Engineer: The target is the copper chaperone NosL from Flavobacteriaceae, possibly just one domain of it, and the binder is a nanobody.

Target sequence: MKYTSILLISLLILGGCKIDSDPINYGSDACHYCSMTIVDKQHATEYVTDTGKAFKFDAIECMMNDLKDTNDTKIALFLVNDFENPGQLINGTKATYLISKNITSPMGGNLSAFENRAAADSVQSELQGELFTWEELKKRLTNQ

Starting nanobody: EVQLVESGGGLVQAGGSLRLSCVASGITISNNQMAWYRQPPGNERDWVATIILKLTLYADSVKGRFTVSRDNAKNTLYLQMNSLEPEDTATYYCWDKFHRIWGQGTLVTVSS

In silico complex, binder last:
Amino acid sequence: MKYTSILLISLLILGGCKIDSDPINYGSDACHYCSMTIVDKQHATEYVTDTGKAFKFDAIECMMNDLKDTNDTKIALFLVNDFENPGQLINGTKATYLISKNITSPMGGNLSAFENRAAADSVQSELQGELFTWEELKKRLTNQ
Amino acid sequence: EVQLVESGGGLVQAGGSLRLSCVASGITISNNQMAWYRQPPGNERDWVATIILKLTLYADSVKGRFTVSRDNAKNTLYLQMNSLEPEDTATYYCWDKFHRIWGQGTLVTVSS
């Protein structure tokens, strides 16, 4: 009687897994789209599939181009670096994007991402360019 | 030959100051997007500061203490580091993002 209850409690310790980001190893990981080594913390991106497989990119434009050939209904996470606070990846679907000819990005798309609109507005006021939501950016790059 | 050469590193006590230089040769760095990164011992290379035209951006950990600047006549990028802390100990690298070129690095050691 007592030993059966202990066995049931020990079985409840087996927790499940959830889908998380995979850390980008700067200087050693290669961009999945262009094969260049990922070194730029201000521009690097990642998506993670619904099965937990991570794909890493040196630029926003690389990730977006890869997604044109991918069924994105199977993507659980879209992750970008905040241009003003790189290192921690943020939710790309909620970021604000800037295309500015004055911002050098690894693949020449001139794209940067910001955690919020106010941060993007501040950089736009200095460097000029055009702001986009995630959905506006997807539409812009698809029509090109 | 195209290269970036950092200098000005060394040993300094906490609270002190250093100015790092990054001299470019074989290329002109005026108007280029340039950055400073640092690699603490046993850690990955971290972003410190970026300069784009007149815009300067800083990591939160150095904001208010470090200043990036550029002297186009000397083809040189600078990092003025004030109020140094032991956590600032690292090898500091300059980076020309336009030409995709790193310097060799200069070691800064901040003693407590």

Where does it sit?

Analyst: Mostly on target loops, around D40 to H43, F83 to P86 and N102 to P106, and on a helix carrying V123 and L127. Numbering is sequential along each chain, not by antibody convention. Each effect rests on a model's assessment of a predicted interface, so structures and outcomes are computed, not measured.

Engineer: The first design makes I52P and L53R in the binder's CDR2. I52 rests against target F83 and L127, and L53 against N102. What happens?

Analyst: Predicted binding is greatly reduced, with no reliable placement on the target. Proline may distort the loop, or arginine's charge may fit poorly.

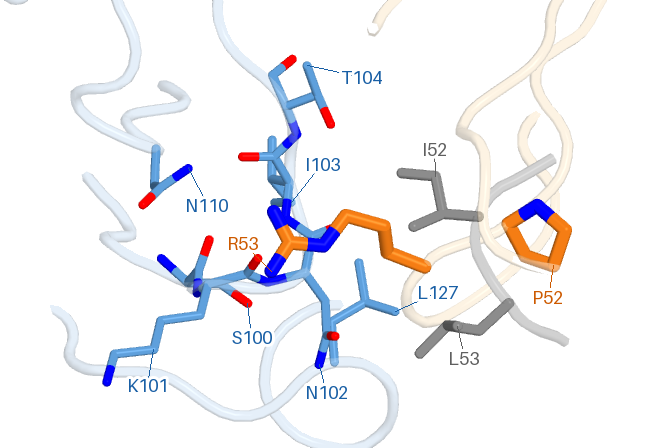
I52P and L53R overlaid on the earlier pose near target N102 and L127, with old side chains gray, new ones orange and target residues blue. Each close-up shows one of several predicted models, with close polar atoms joined by dashes; some don't hold up in repeat predictions, and the text doesn't count them.

Engineer: What about L53Y with L57F? L57, also in CDR2, touches target F83 and E84.

Analyst: It ranks far worse than the start, and the pose is uncertain. Two added rings may crowd the loop.

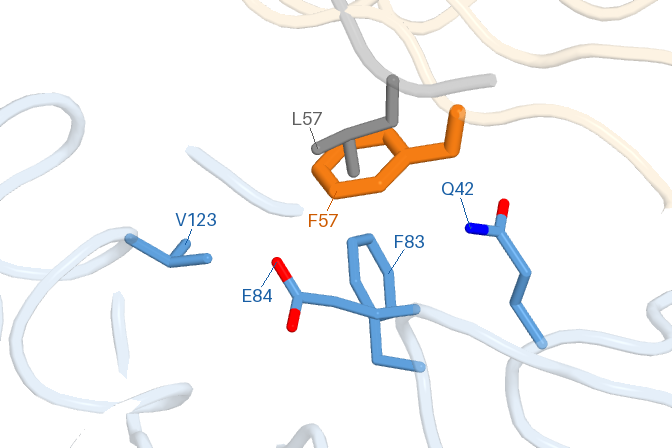
L57F beside target F83, E84 and V123.

Engineer: And L53F with T50S, where CDR2's T50 hydrogen-bonds to target Q42?

Analyst: A large predicted loss, without a dependable pose. Serine retains the hydroxyl, so I suspect the ring, though the lost methyl could matter.

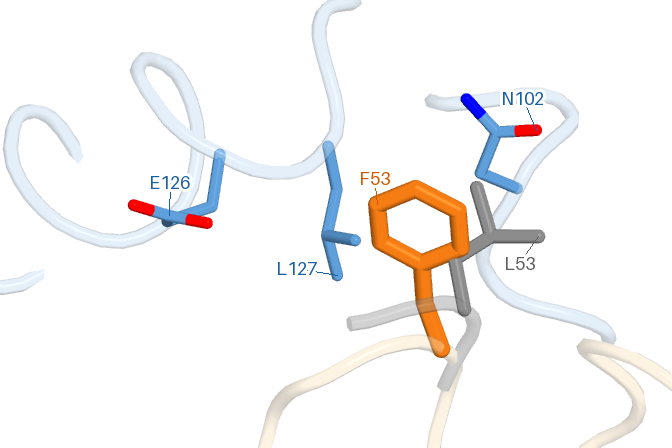
L53F near target N102, E126 and L127.

Engineer: L53Y with Y58R? Y58 in CDR2 only grazes target E84.

Analyst: Predicted binding drops sharply, and no convincing complex emerges. Replacing L53 is the common thread so far.

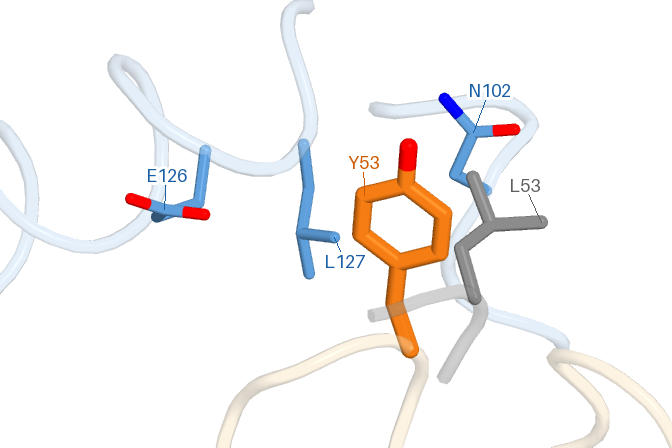
L53Y near target N102, E126 and L127.

Engineer: L53T with K97R? K97 in CDR3 forms a salt bridge with target D40 and a hydrogen bond with H43.

Analyst: Far worse in rank, with the placement unresolved. Threonine may be too polar, or arginine may preserve the charge but spoil the geometry.

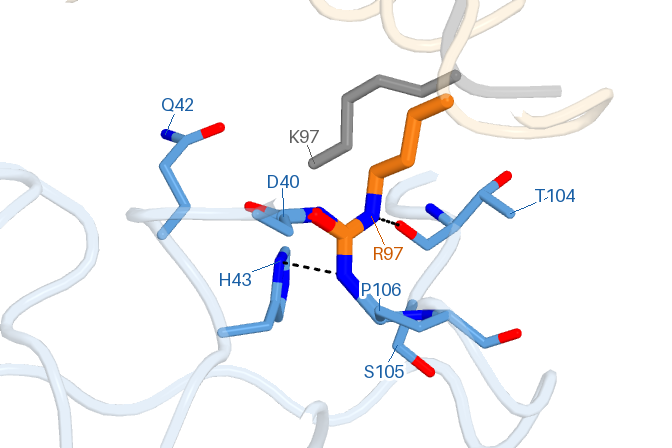
K97R among target D40, Q42 and H43.

Engineer: How do L53M and Y58F fare, at those positions by target N102 and E84?

Analyst: They are predicted to diminish binding, though less severely. M53 still touches N102 and F58 still brushes E84, so the contacts don't explain it. The start remains the running best.

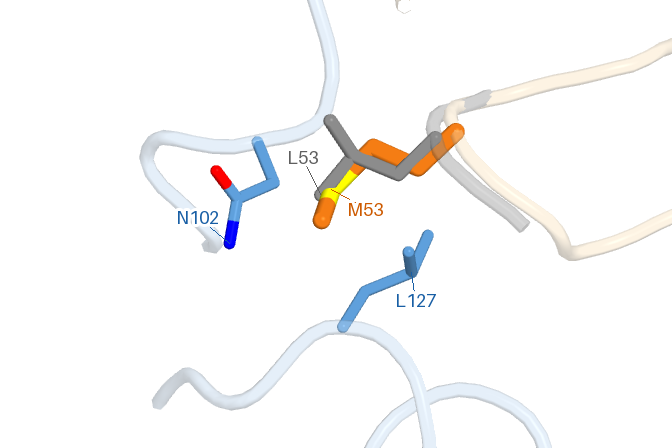
L53M near target N102 and L127.

Engineer: Next are N31G and I52V. N31 in CDR1 has no lasting target contact, while I52 meets F83 and L127.

Analyst: Predicted binding is improved, making this the running best. G31 makes no steady contact either. V52 trades target F83 for N102, binder L53 gains L127, and K97 gains T104, although binder R45 loses its backbone bond to K41. The smaller valine may let CDR2 settle closer, or glycine may relax CDR1.

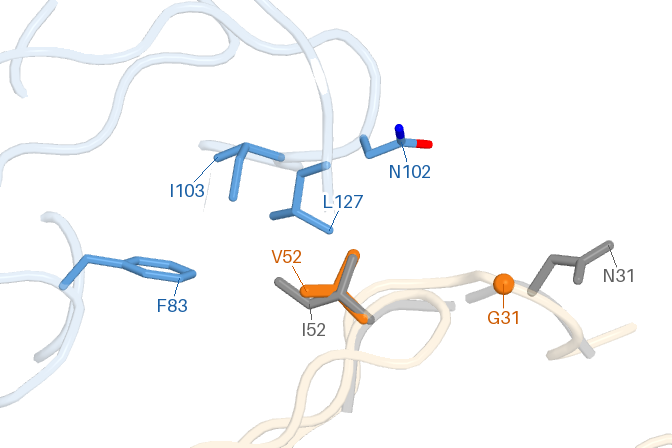
I52V and N31G, with target F83, N102 and L127.

Engineer: On that background, T56P and L57F? T56 in CDR2 has no steady partner, and L57 lies on target F83 and E84.

Analyst: Predicted binding is essentially unchanged, so neither is kept. F57 adds target V123, but binder L55 loses it and K97 loses T104. The gain and losses may cancel.

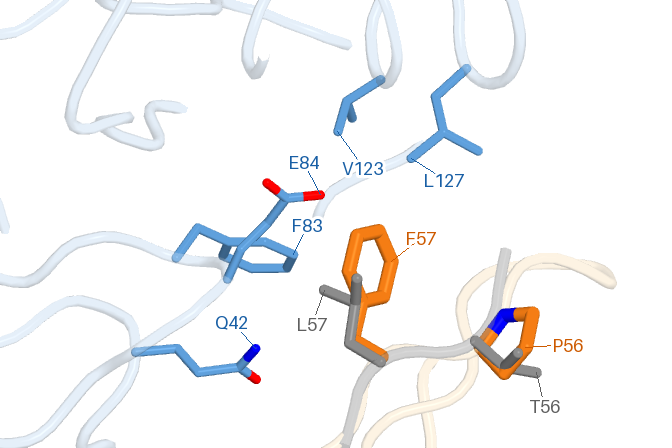
L57F and T56P, with target F83, E84 and V123.

Engineer: What about L57F with Q33N? Q33 in CDR1 now touches target F83 and hydrogen-bonds to H43 and the T104 backbone.

Analyst: A predicted gain, and both carry forward. N33 bonds to the target backbone at N102 and T104 and nestles against I103 and T104. F57 again reaches V123, while K97 loses T104. The shorter amide plausibly matches that backbone better, though its effect isn't isolated.

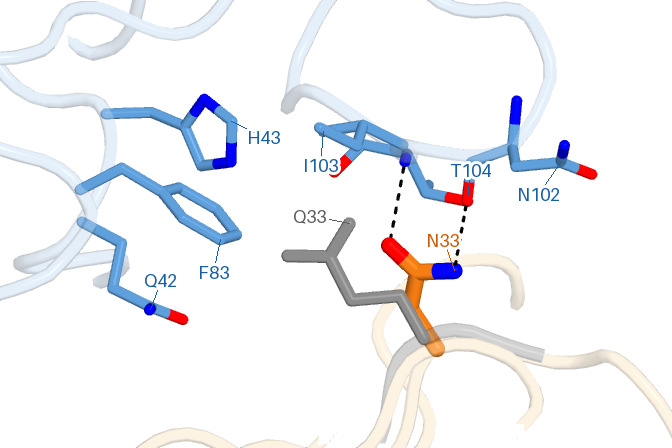
Q33N near target N102, I103 and T104.

Engineer: Then F57L with F98Y? F57 covers target F83, E84 and V123, while F98 in CDR3 skims T104.

Analyst: It ranks far below the running best. The pose shifts, L57 misses V123, and binder L55 loses target E126. Y98 still only skims T104, so the missing ring at 57 is the likelier cause.

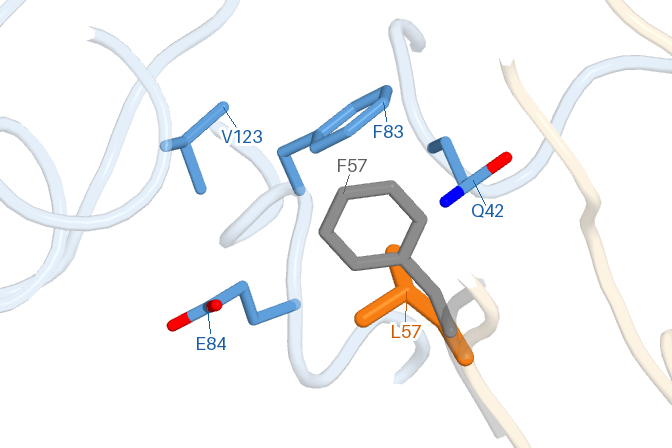
F57L beside target F83, E84 and V123.

Engineer: K97H and R100L, both in CDR3? K97 now pairs with target D40 and hydrogen-bonds to Q42. R100 touches M36 and bonds to the P106 backbone.

Analyst: Predicted binding is strongly reduced. H97 hydrogen-bonds to D40, H43 and T104, but the salt bridge disappears. L100 hardly reaches P106, and binder N33 loses much of its hold. The new bonds apparently cannot replace those anchors.

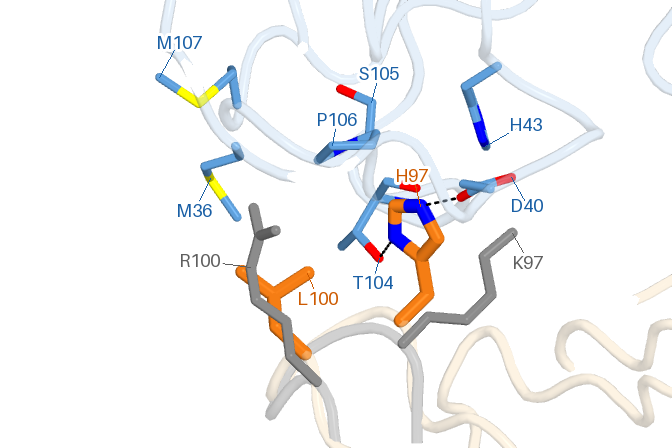
K97H and R100L, with target D40, H43, T104 and P106.

Engineer: And K97I with R100F, replacing the same partners of target D40 and P106?

Analyst: Another large predicted loss. I97 leans on target T104, and F100 on M36 and V39. Neither side chain can hydrogen-bond or balance D40's charge, which probably outweighs the packing.

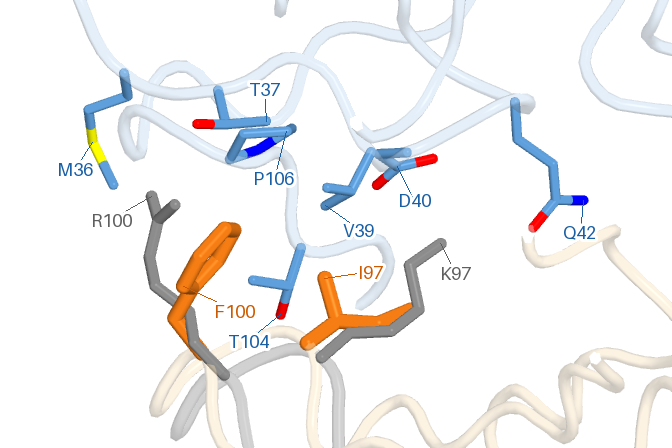
K97I and R100F, with target M36, V39, D40 and T104.

Engineer: L53I with F98Y? L53 now contacts target N102 and L127, and F98 grazes T104.

Analyst: Predicted binding is about level, and the running best stands. I53 keeps only N102, Y98 still grazes T104, and binder E44 loses a backbone bond with target Y26. Isoleucine's similar size and hydrophobicity may suffice. This also strengthens the suspicion that F57L drove the earlier loss alongside F98Y.

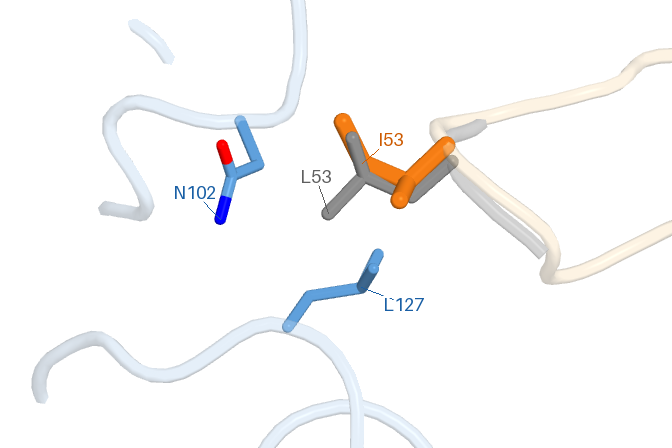
L53I near target N102 and L127.

Engineer: L53V with L55P? L55 in CDR2 lies along target V123, E126 and L127, beside L53.

Analyst: The design ranks far worse and has no trustworthy pose. Shortening both side chains may uncover the helix, and proline may bend the loop.

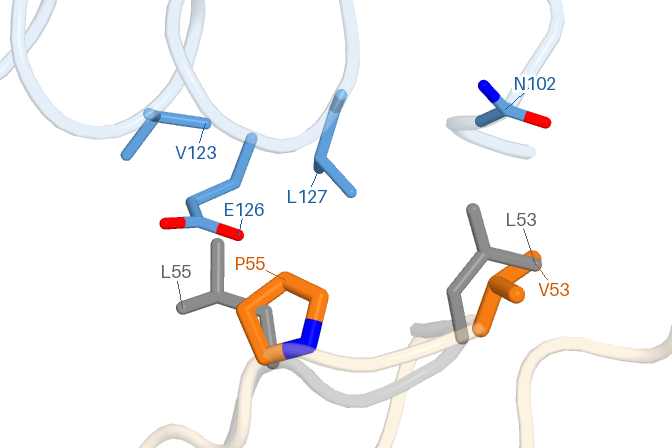
L53V and L55P overlaid on the earlier pose near target N102, V123 and L127.

Engineer: N32S and F98N? N32 in CDR1 has no stable target contact, and F98 is at the edge of T104.

Analyst: The pair is predicted to boost binding and becomes the running best. N98 hydrogen-bonds to target T104 and sits against it, while S32 gains no partner and binder R100 loses M36. A small amide seems to suit threonine better than a ring does, though S32 could contribute indirectly.

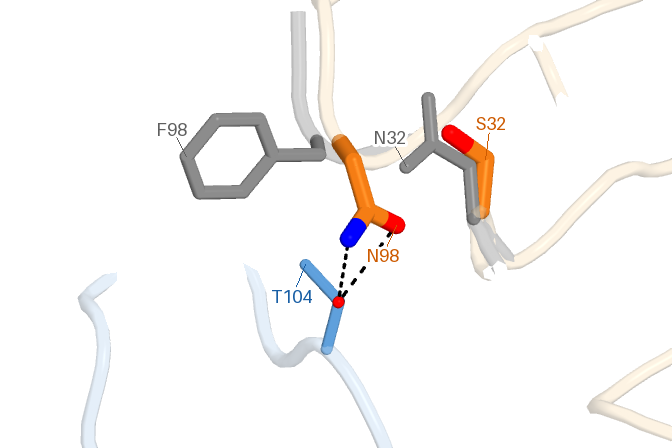
F98N and N32S, with target T104.

Engineer: L55Y with R100F? L55 spans target V123, E126 and L127, and R100 bonds to the P106 backbone.

Analyst: Predicted binding is reduced. Y55 hydrogen-bonds to E126 but leaves V123, F100 scarcely meets P106, and binder L53 loses L127. Binder W102 gains target V39, but that probably cannot offset poorer helix coverage and the lost backbone bond.

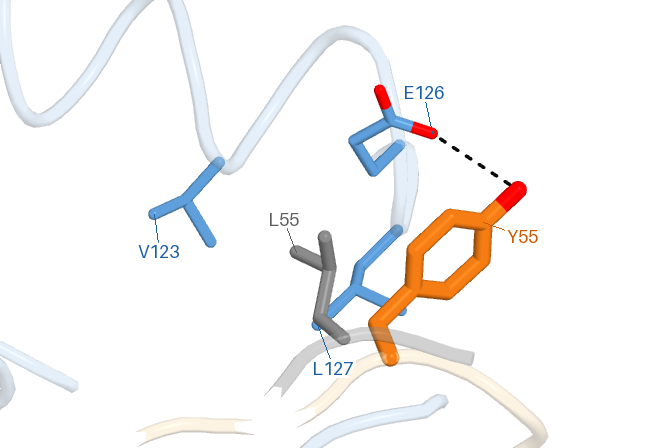
L55Y beside target V123, E126 and L127.

Engineer: N33Q with F57L? N33 holds the target's N102 to T104 stretch, and F57 meets F83, E84 and V123.

Analyst: It ranks worse. Q33 keeps only the T104 backbone bond, and L57 loses V123. At target K41, binder R45 regains its bond while W47 loses contact. This supports N33 and F57 as a pair without separating them.

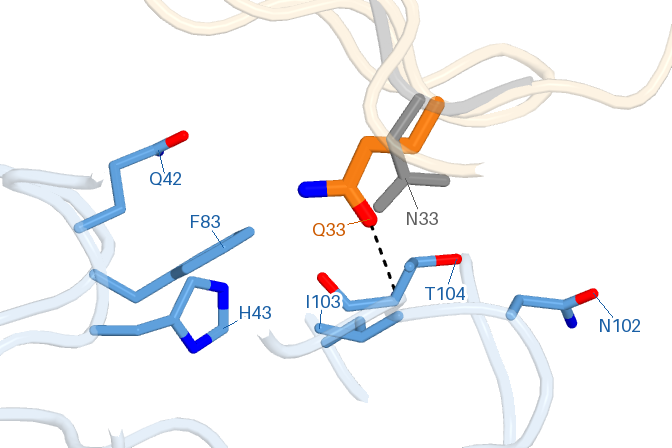
N33Q near target N102, I103 and T104.

Engineer: Which design comes out best overall?

Analyst: The one carrying N31G, N32S, Q33N, I52V, L57F and F98N. It ranks far better than the start, with a confidently predicted interface.

Final nanobody: EVQLVESGGGLVQAGGSLRLSCVASGITISGSNMAWYRQPPGNERDWVATIVLKLTFYADSVKGRFTVSRDNAKNTLYLQMNSLEPEDTATYYCWDKNHRIWGQGTLVTVSS

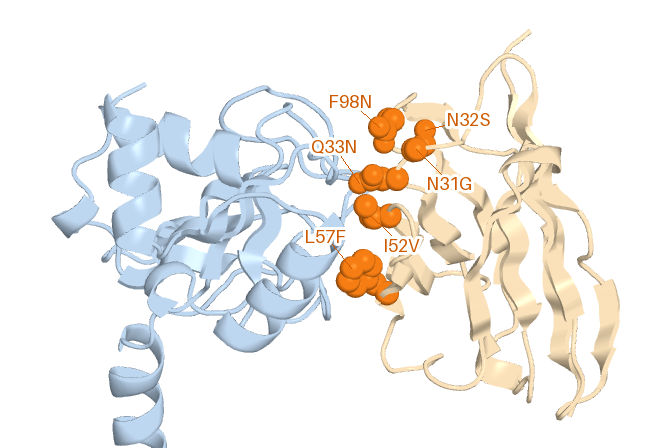
The final complex, with the target pale blue, the binder pale orange and mutated side chains as orange spheres.

Engineer: So what does this target want from a binder?

Analyst: The predictions favor small amides at binder positions 33 and 98, bonding to the target's N102 to T104 stretch. They favor hydrophobic CDR2 side chains against the helix and F83: valine at 52, leucine or isoleucine at 53, leucine at 55 and phenylalanine at 57. In CDR3, they favor K97 for target D40 and R100 for the P106 backbone.

Binder Y37, D46 and W47 around target K41, T50 on Q42, and W95 on V39 and D40 complete the interface, though only T50 among them is varied. The predictions disfavor aromatic, polar or shortened side chains at 53, proline at 52 or 55, and uncharged replacements at 97 and 100. Because every design changes two residues, each preference remains an inference.